# Side-chain substitutions in a minibinder against a thioesterase domain

The target is a thioesterase domain-containing protein from Gammaproteobacteria. Its binding site combines an exposed β-strand edge with a neighboring surface of helices and loops.

Target sequence: MDKHNQDQLLLDWQERVGAARQEQDPQSLLDMIPYSAFIGAQAKVDDQRLLYWLDKRASNIGNPSLPAIHGGVIGGFLELAAAIEIIYSLNVTDMPKVVDFSLDYLRPGRYKTIYASCEVMRQGRKLVNVSATAWQDDEQTPIATARCHFLI

The starting minibinder has 70 residues and meets this site mainly through its first strand and second helix.

Starting sequence: SRKEKLIKIAKKLKKKADPDPDPDPGHVRIRIVFDGDDVSVSAESDDPDSSSAKYILLLFILFDIYLLNN

Modelled complex:
């Protein structure tokens, strides 16, 4: 990819971040990332926070016997959510760069909607710490958790 | 570059990872740490013989490579 195409994609991204925040539409940020469409990641503003979810989708099944959602999909979903959280909630217009990402898979994700939420634990001058939690039936009984540090 | 190092790690994992791992690997812990241009990765599971943790780590790394392109 030549330099001109990379510069144009960055400018388009920055404009879309501004619009997404103005219209309270975090989904428009997800829609710019093809991986989000591949797994079916969605987002909305829900009662003063961003709520992320994955509707059930057969292509995301990892264990057809349960059935259960592939752990790699759940992990990618949480990293994606954490990055979007920084961009949308902290008004960061560049793509945050992950510097540390820790993930615990606690329970199988069953073949139904997976929800996630994020919390900015600390915002430093250039380093942001974000906690992400995925659940299905009960937010207090998560299926996976992640702890992330990003440079902004 | 960070991307080039992630690609090298992904290639090593692809040689070692079972493309059809146990879909329910139990408790799995994944960590990726970037220190300047250096990248450290780890994947652990309760079953030391399981290849599922490495496959999940591969998927994370491929996602990070993809994200860096966008």
């Amino acid at each position: 990819m030549d330099k001109h195409n990379q510069d144009q994609l960055l400018l388009d991204w920055q404009e879309r971040v501004g619009a997404a925040r103005q219209e309270q539409d975090p989904q428009s940020l997800l829609d710019m990332i093809p991986y989000s469409a591949f797994i079916g990641a969605q987002a909305k503003v829900d009662d003063q926070r961003l709520l992320y979810w994955l509707d059930k989708r057969a292509s995301n099944i990892g264990n057809p016997s349960l059935p259960a959602i592939h752990g790699g999909v759940i992990g990618g979903f949480l990293e994606l959510a954490a990055a979007i959280e920084i961009i949308y909630s902290l008004n960061v217009t560049d793509m945050p760069k992950v510097v540390d990402f820790s993930l615990d898979y606690l329970r199988p994700g069953r073949y139904k909607t997976i929800y996630a939420s994020c919390e900015v634990m600390r915002q430093g001058r250039k380093l942001v710490n974000v906690s992400a939690t995925a659940w299905q039936d009960d937010e207090q009984t998560p299926i996976a958790t992640a702890r992330c540090h990003f440079l902004i | 570059s960070r991307k080039e190092k992630l690609i090298k790690i992904a290639k090593k994992l692809k040689k070692k990872a079972d493309p059809d791992p146990d879909p329910d690997p139990g408790h799995v812990r994944i960590r990726i740490v970037f220190d300047g241009d250096d990248v450290s990765v780890s994947a652990e599971s309760d079953d030391p013989d399981s290849s599922s943790a490495k496959y999940i780590l591969l998927l994370f790394i491929l996602f990070d490579i993809y994200l860096l392109n966008n």

All structures and changes in binding described here are computed, and none has been checked by experiment. Each design is made from, and compared with, the best one so far, called the incumbent. Residues belong to the binder unless identified as the target's.

## 1. Arg2Glu and Arg31Lys

In the first helix, Arg2 hydrogen-bonds to the backbone of target Val98. On the strand, Arg31 forms a salt bridge with target Asp100 and a hydrogen bond with target Ser102. For Arg2Glu with Arg31Lys, the predicted call is worse.

The variant cannot be placed reliably on the target. Reversing one charge and giving up both guanidinium groups may cost polar contacts, but the two effects cannot be separated. The starting design remains the incumbent.

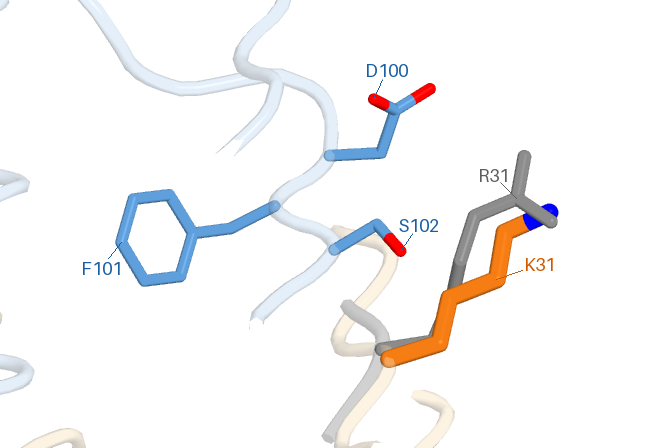
Arg31Lys beside target Asp100, Phe101 and Ser102, with the old side chain in gray, the new one in orange and target residues in blue. These views use one predicted model apiece and draw its polar contacts as dashes; a bond that most other predictions lack is treated as absent in the text.

## 2. Tyr66Met

Tyr66, late in the second helix, rests against target Pro34 and Tyr35. The Tyr66Met change is predicted to be roughly neutral for binding.

Methionine retains the contact with target Tyr35, and Val33 now touches target Asp100. An aromatic ring seems dispensable here, but replacing it offers no advantage, so Tyr66 stays.

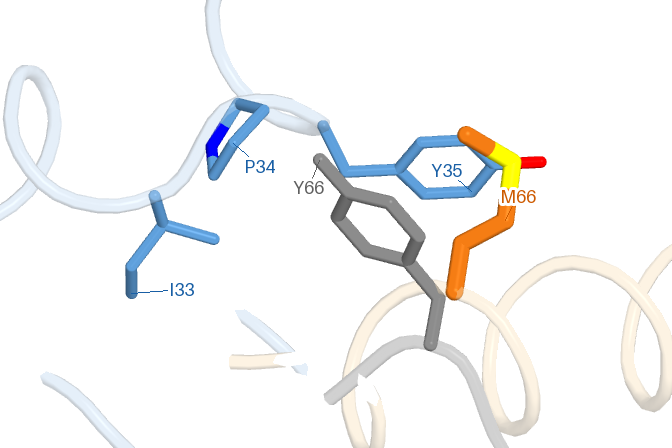
Tyr66Met beside target Ile33, Pro34 and Tyr35.

## 3. Ser50Lys and Ile56Leu

Ser50 lies in a loop with no lasting target contact, while Ile56, in the second helix, lies against target Tyr105. Following Ser50Lys and Ile56Leu, the binder is expected to bind more strongly.

Lys50 also lacks a stable partner, and Leu56 meets the same tyrosine. Elsewhere, Pro23 reaches target Leu66, and Arg29 meets target Asp104 while approaching the like charge of target Arg147. Leucine's different branching may adjust how the binder sits, although neither substitution is tested alone. Both are carried forward.

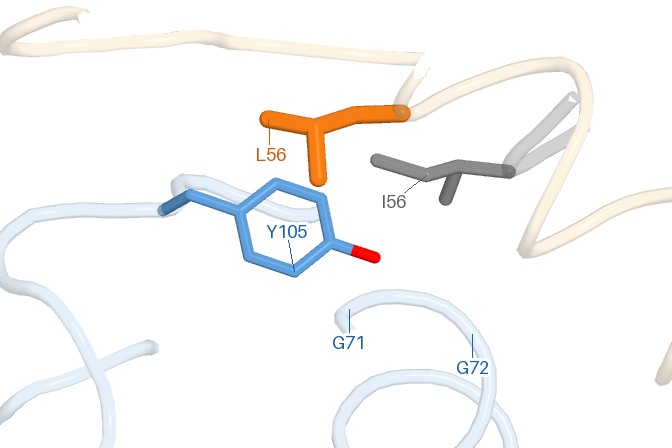
Ile56Leu beside target Gly71, Gly72 and Tyr105.

## 4. Asp64Lys

Asp64, in the second helix, holds its negative charge close to that of target Glu79. The computed result for Asp64Lys is tighter binding.

Lys64 forms a salt bridge with that glutamate, so the likely explanation is that attraction replaces repulsion. Nearby packing also shifts: Phe63 exchanges target Tyr35 and His70 for target Ile39 and Gly76, and Tyr66 leaves target Tyr35. This design becomes the incumbent.

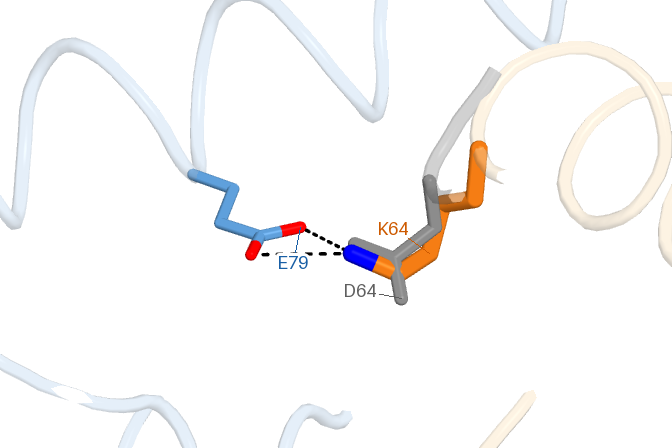
Asp64Lys beside target Glu79.

## 5. Phe34His and Lys64Met

Phe34 covers target Val98 and Val99 and shares a backbone hydrogen bond with the latter, while Lys64 pairs with target Glu79. The Phe34His, Lys64Met variant is one to drop, with far worse predicted binding.

No dependable bound arrangement emerges. Histidine is smaller and more polar than phenylalanine, and methionine cannot form a salt bridge, so either substitution could contribute.

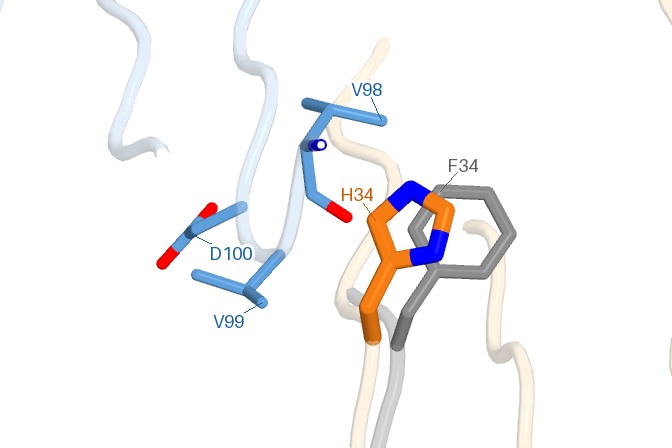
Phe34His near target Val98, Val99 and Asp100, with the variant superimposed on the incumbent's pose.

## 6. Phe34Tyr and Leu59Glu

Phe34 again starts against the two target valines, and Leu59, in the second helix, touches target His70. For Phe34Tyr with Leu59Glu, the predicted call is better.

Tyr34 preserves both the packing and the backbone bond. Glu59 still touches the histidine and adds a hydrogen bond to the backbone of target Gly71. That glycine begins a helix, where free amide groups often welcome a carboxylate. The new bond is a plausible source of the gain, though the tyrosine may also contribute. Both substitutions enter the incumbent.

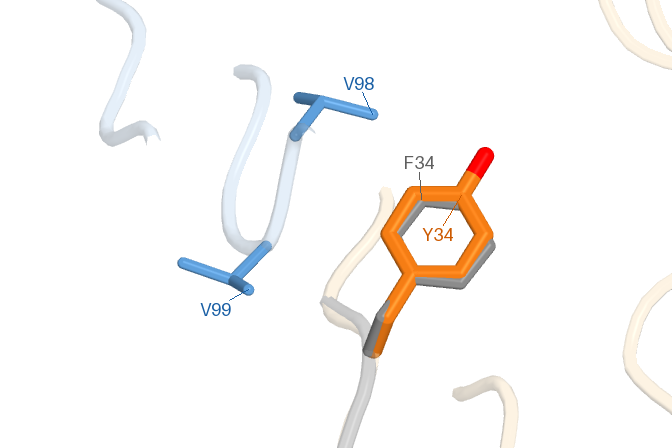
Phe34Tyr beside target Val98 and Val99.

## 7. Arg2Met

Arg2 hydrogen-bonds to the backbone of target Val98, but also lies against the similarly charged target Lys97. The Arg2Met change is modelled as about neutral for binding.

Met2 makes no persistent target contact. Losing a hydrogen bond may be offset by relieving repulsion, or the position may simply matter little. Arg2 is retained.

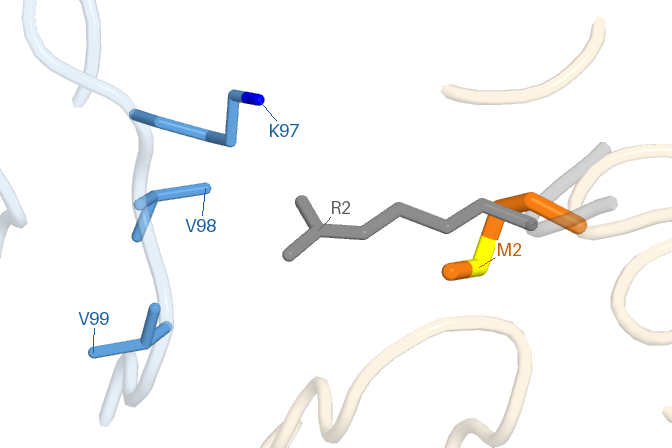
Arg2Met near target Lys97, Val98 and Val99.

## 8. Pro23Phe

Pro23, in the loop before the first strand, nestles against target Asn63 and Leu66. Following Pro23Phe, the binder is predicted to bind more weakly.

Despite its size, Phe23 holds neither contact. Proline restricts the backbone and probably helps shape this loop to fit the target, which a larger hydrophobic group need not do. The incumbent stands.

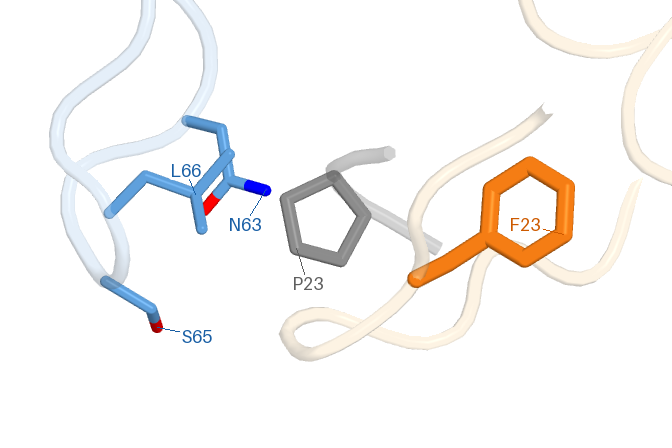
Pro23Phe near target Asn63, Ser65 and Leu66.

## 9. Lys54Tyr

Lys54 sits in the second helix without a regular partner on the target. Computation for Lys54Tyr gives tighter binding.

Tyr54 has no such partner either, and Arg2 loses its hydrogen bond to target Val98. The contacts do not explain the improvement, although an effect on the binder's own fold is possible. Tyr54 is carried forward.

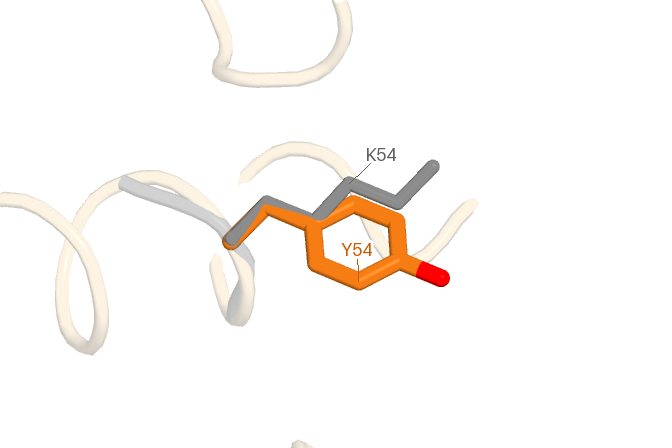
Lys54Tyr, with no target residue near enough to be drawn.

## 10. Ile32Leu

Ile32 pairs with target Phe101 through a backbone hydrogen bond. The Ile32Leu variant shows essentially no predicted gain or loss.

Leu32 keeps the bond, as is reasonable for a main-chain interaction and a similar side chain. Arg2 returns to target Lys97 and Val98, while Phe63 loses a contact with target Tyr35. The incumbent keeps Ile32.

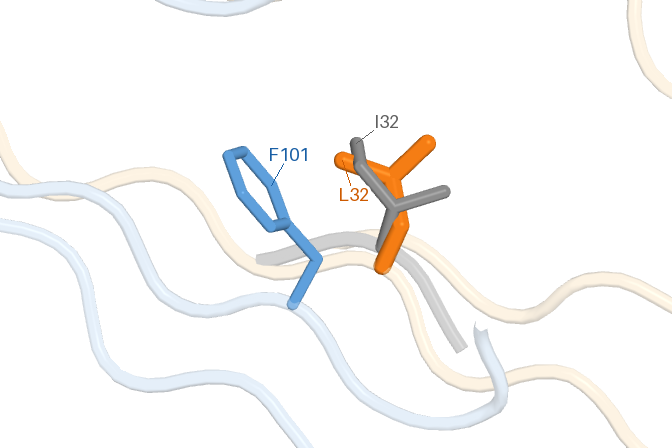
Ile32Leu beside target Phe101.

## 11. Asp24Leu and Ile30Asp

The loop residue Asp24 touches target Pro108. On the strand, Ile30 shares a backbone hydrogen bond with target Leu103 and packs against target Leu103 and Tyr105. For Asp24Leu with Ile30Asp, the predicted call is far worse.

Modelling finds no convincing placement for this variant. Aspartate is a poor strand former and would put a charge against a hydrophobic patch, making it a likely culprit, but the loop substitution may also hurt. Neither is kept.

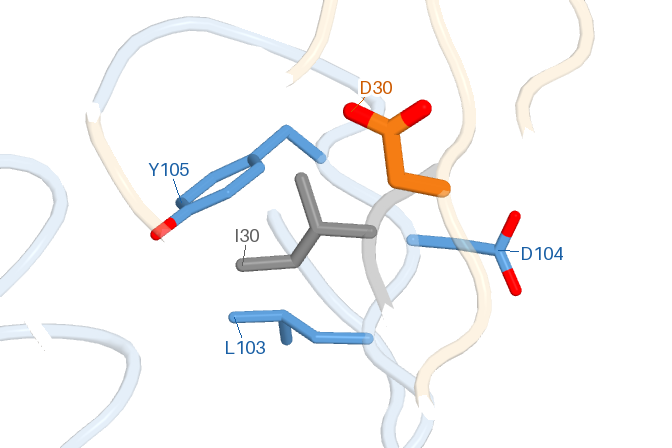
Ile30Asp near target Leu103, Asp104 and Tyr105, with the variant superimposed on the incumbent's pose.

## 12. Leu57Phe and Glu59Phe

Leu57, in the second helix, has no consistent target contact, whereas Glu59 engages target His70 and the backbone of target Gly71. The combined Leu57Phe and Glu59Phe change is predicted to hurt binding severely.

Phe57 finds no partner, and Phe59 touches the histidine but cannot make the hydrogen bond. Pro21 and Pro23 both lose contact with target Asn63. The result fits a useful role for Glu59, although added bulk at either position could also disturb the fit. Both substitutions are discarded.

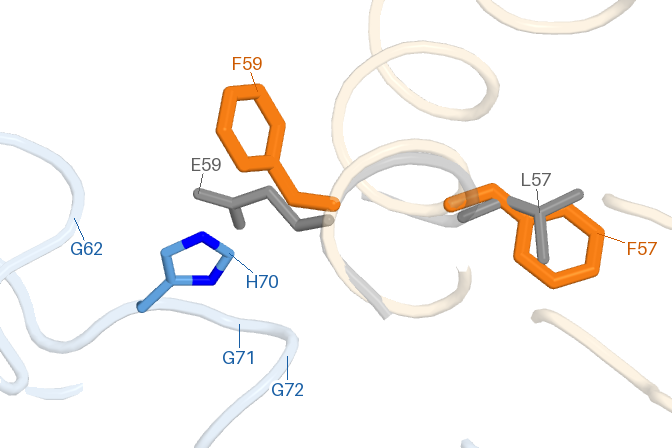
Glu59Phe and Leu57Phe, shown with target Gly62, His70, Gly71 and Gly72.

## 13. Lys64His and Leu67Phe

Lys64 makes its salt bridge to target Glu79, and Leu67, a helical turn later, leans on target Tyr35. Following Lys64His and Leu67Phe, the binder is expected to bind more weakly.

His64 offers the glutamate a hydrogen bond, and Phe67 stays on the tyrosine. Among other shifts, Glu59 gains a hydrogen bond to target His70, and Phe63 leaves target Gly76 for that histidine. Since histidine is mostly uncharged at neutral pH, the lost salt bridge is a plausible cause, though this pair alone cannot establish it. The incumbent is unchanged.

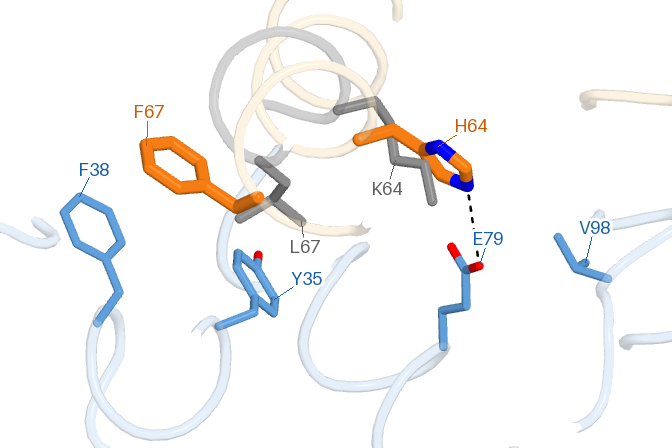
Leu67Phe and Lys64His, shown with target Tyr35, Phe38, Glu79 and Val98.

## 14. Asp22Tyr

Asp22, in the proline-rich loop, only grazes target Asn63. The computed effect of Asp22Tyr is weaker binding.

Tyr22 brushes target Asn63 and Leu66, while neighboring Pro23 loses its contact with that asparagine. Aspartate may therefore act indirectly, by supporting the loop's shape, and it is retained.

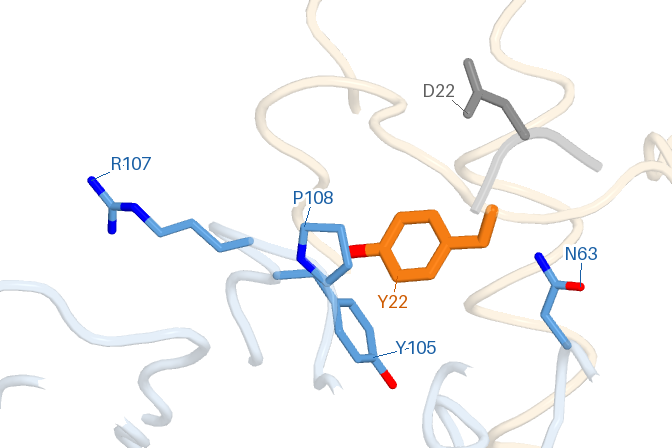
Asp22Tyr near target Asn63, Tyr105, Arg107 and Pro108.

## 15. Val33Ile

Val33, on the strand, makes only glancing contact with target Val99 and Asp100. The Val33Ile variant brings no clear gain or loss in predicted binding.

Ile33 touches the same residues just as lightly. Both side chains are β-branched and suit a strand, and the extra carbon apparently finds little to do. Val33 stays.

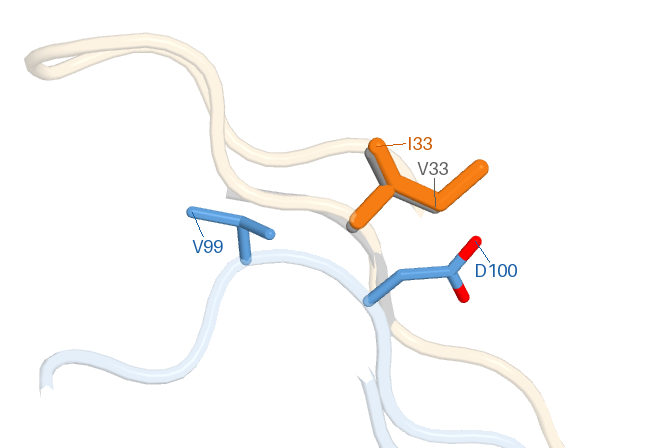
Val33Ile beside target Val99 and Asp100.

## 16. Ile30Thr and Leu56Ala

Ile30 and Leu56 converge on target Tyr105 from strand and helix, and Ile30 also contacts target Leu103. The combined Ile30Thr and Leu56Ala change is predicted to hurt binding.

Thr30 keeps the backbone hydrogen bond but loses both packing contacts, while Ala56 still reaches the tyrosine. Reduced hydrophobic burial probably explains the loss, though it cannot be assigned to one position. Neither substitution is adopted.

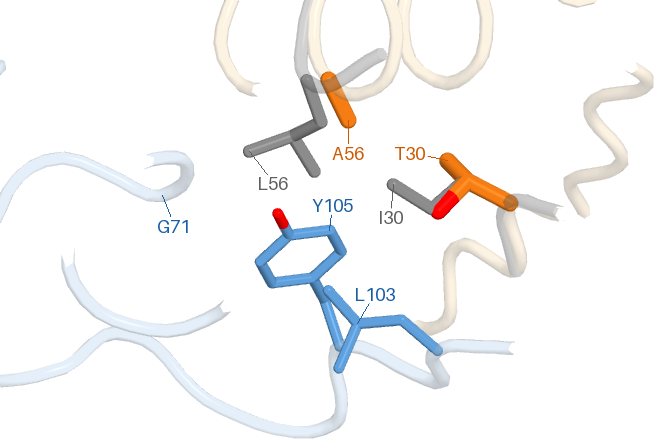
Ile30Thr and Leu56Ala, shown with target Gly71, Leu103 and Tyr105.

## 17. Leu67Phe

Leu67, which contacts target Tyr35, is now replaced on its own. For Leu67Phe, the predicted call is no appreciable difference.

Phe67 touches target Tyr35 and Phe38, and Arg2 regains its bond to target Val98, yet these additions bring no evident benefit, so Leu67 stays. This result also points to Lys64His as the damaging substitution in design 13.

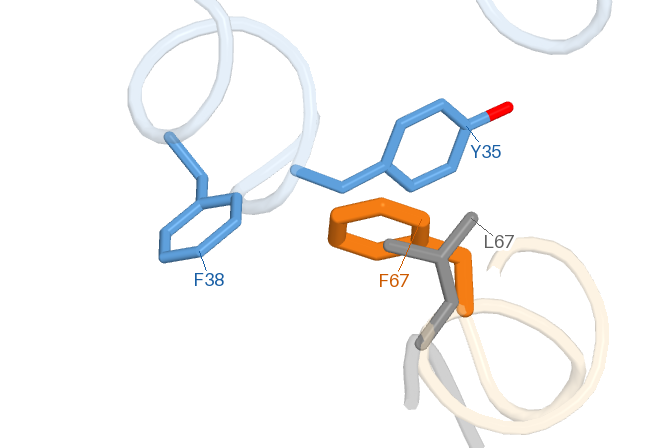
Leu67Phe beside target Tyr35 and Phe38.

## The best design and what the target favors

Design 9 ranks highest in the series, with far better predicted binding than the start and a confidently modelled interface. It carries Phe34Tyr, Ser50Lys, Lys54Tyr, Ile56Leu, Leu59Glu and Asp64Lys.

Final sequence: SRKEKLIKIAKKLKKKADPDPDPDPGHVRIRIVYDGDDVSVSAESDDPDKSSAYYLLLEFILFKIYLLNN

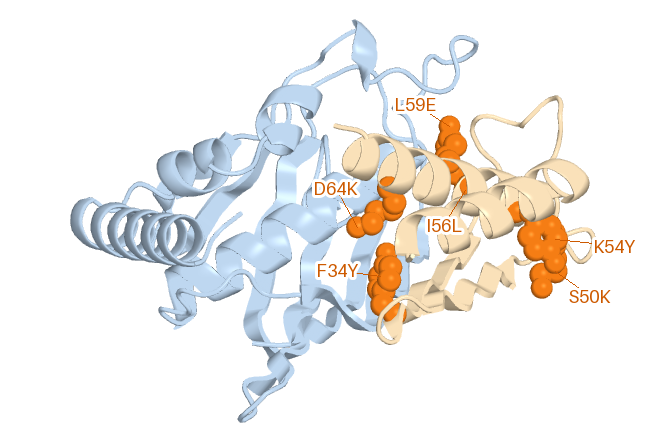
The whole final complex, with the target in pale blue, the binder in pale orange and side chains that differ from the start as orange spheres.

The predictions favor a binder that extends the target's β-sheet. Val28, Ile30, Ile32 and Tyr34 pair through their backbones with target Tyr105, Leu103, Phe101 and Val99, respectively. Sizable hydrophobic side chains at positions 30 and 56 cover target Tyr105, either isoleucine or leucine serves at 32, and tyrosine or phenylalanine fits at 34. Arg29 and Arg31 complement target Asp104 and Asp100.

Along the second helix, Phe60 and Phe63 supply aromatic packing over the target's glycine-rich helix. The clearest preference is for a positive charge at position 64, opposite target Glu79. Glutamate at 59, accepting a hydrogen bond from target Gly71, also appears favorable, although that evidence comes from paired substitutions. Tyr54 is favored for reasons the interface does not reveal.

The predictions argue against a negative charge facing target Glu79 and against aromatic replacements for Asp22 or Pro23. More tentatively, they discourage small or polar side chains at the hydrophobic patch around target Leu103 and Tyr105. Hydrophobic exchanges at positions 33, 66 and 67 offer little expected benefit, even when they add contacts.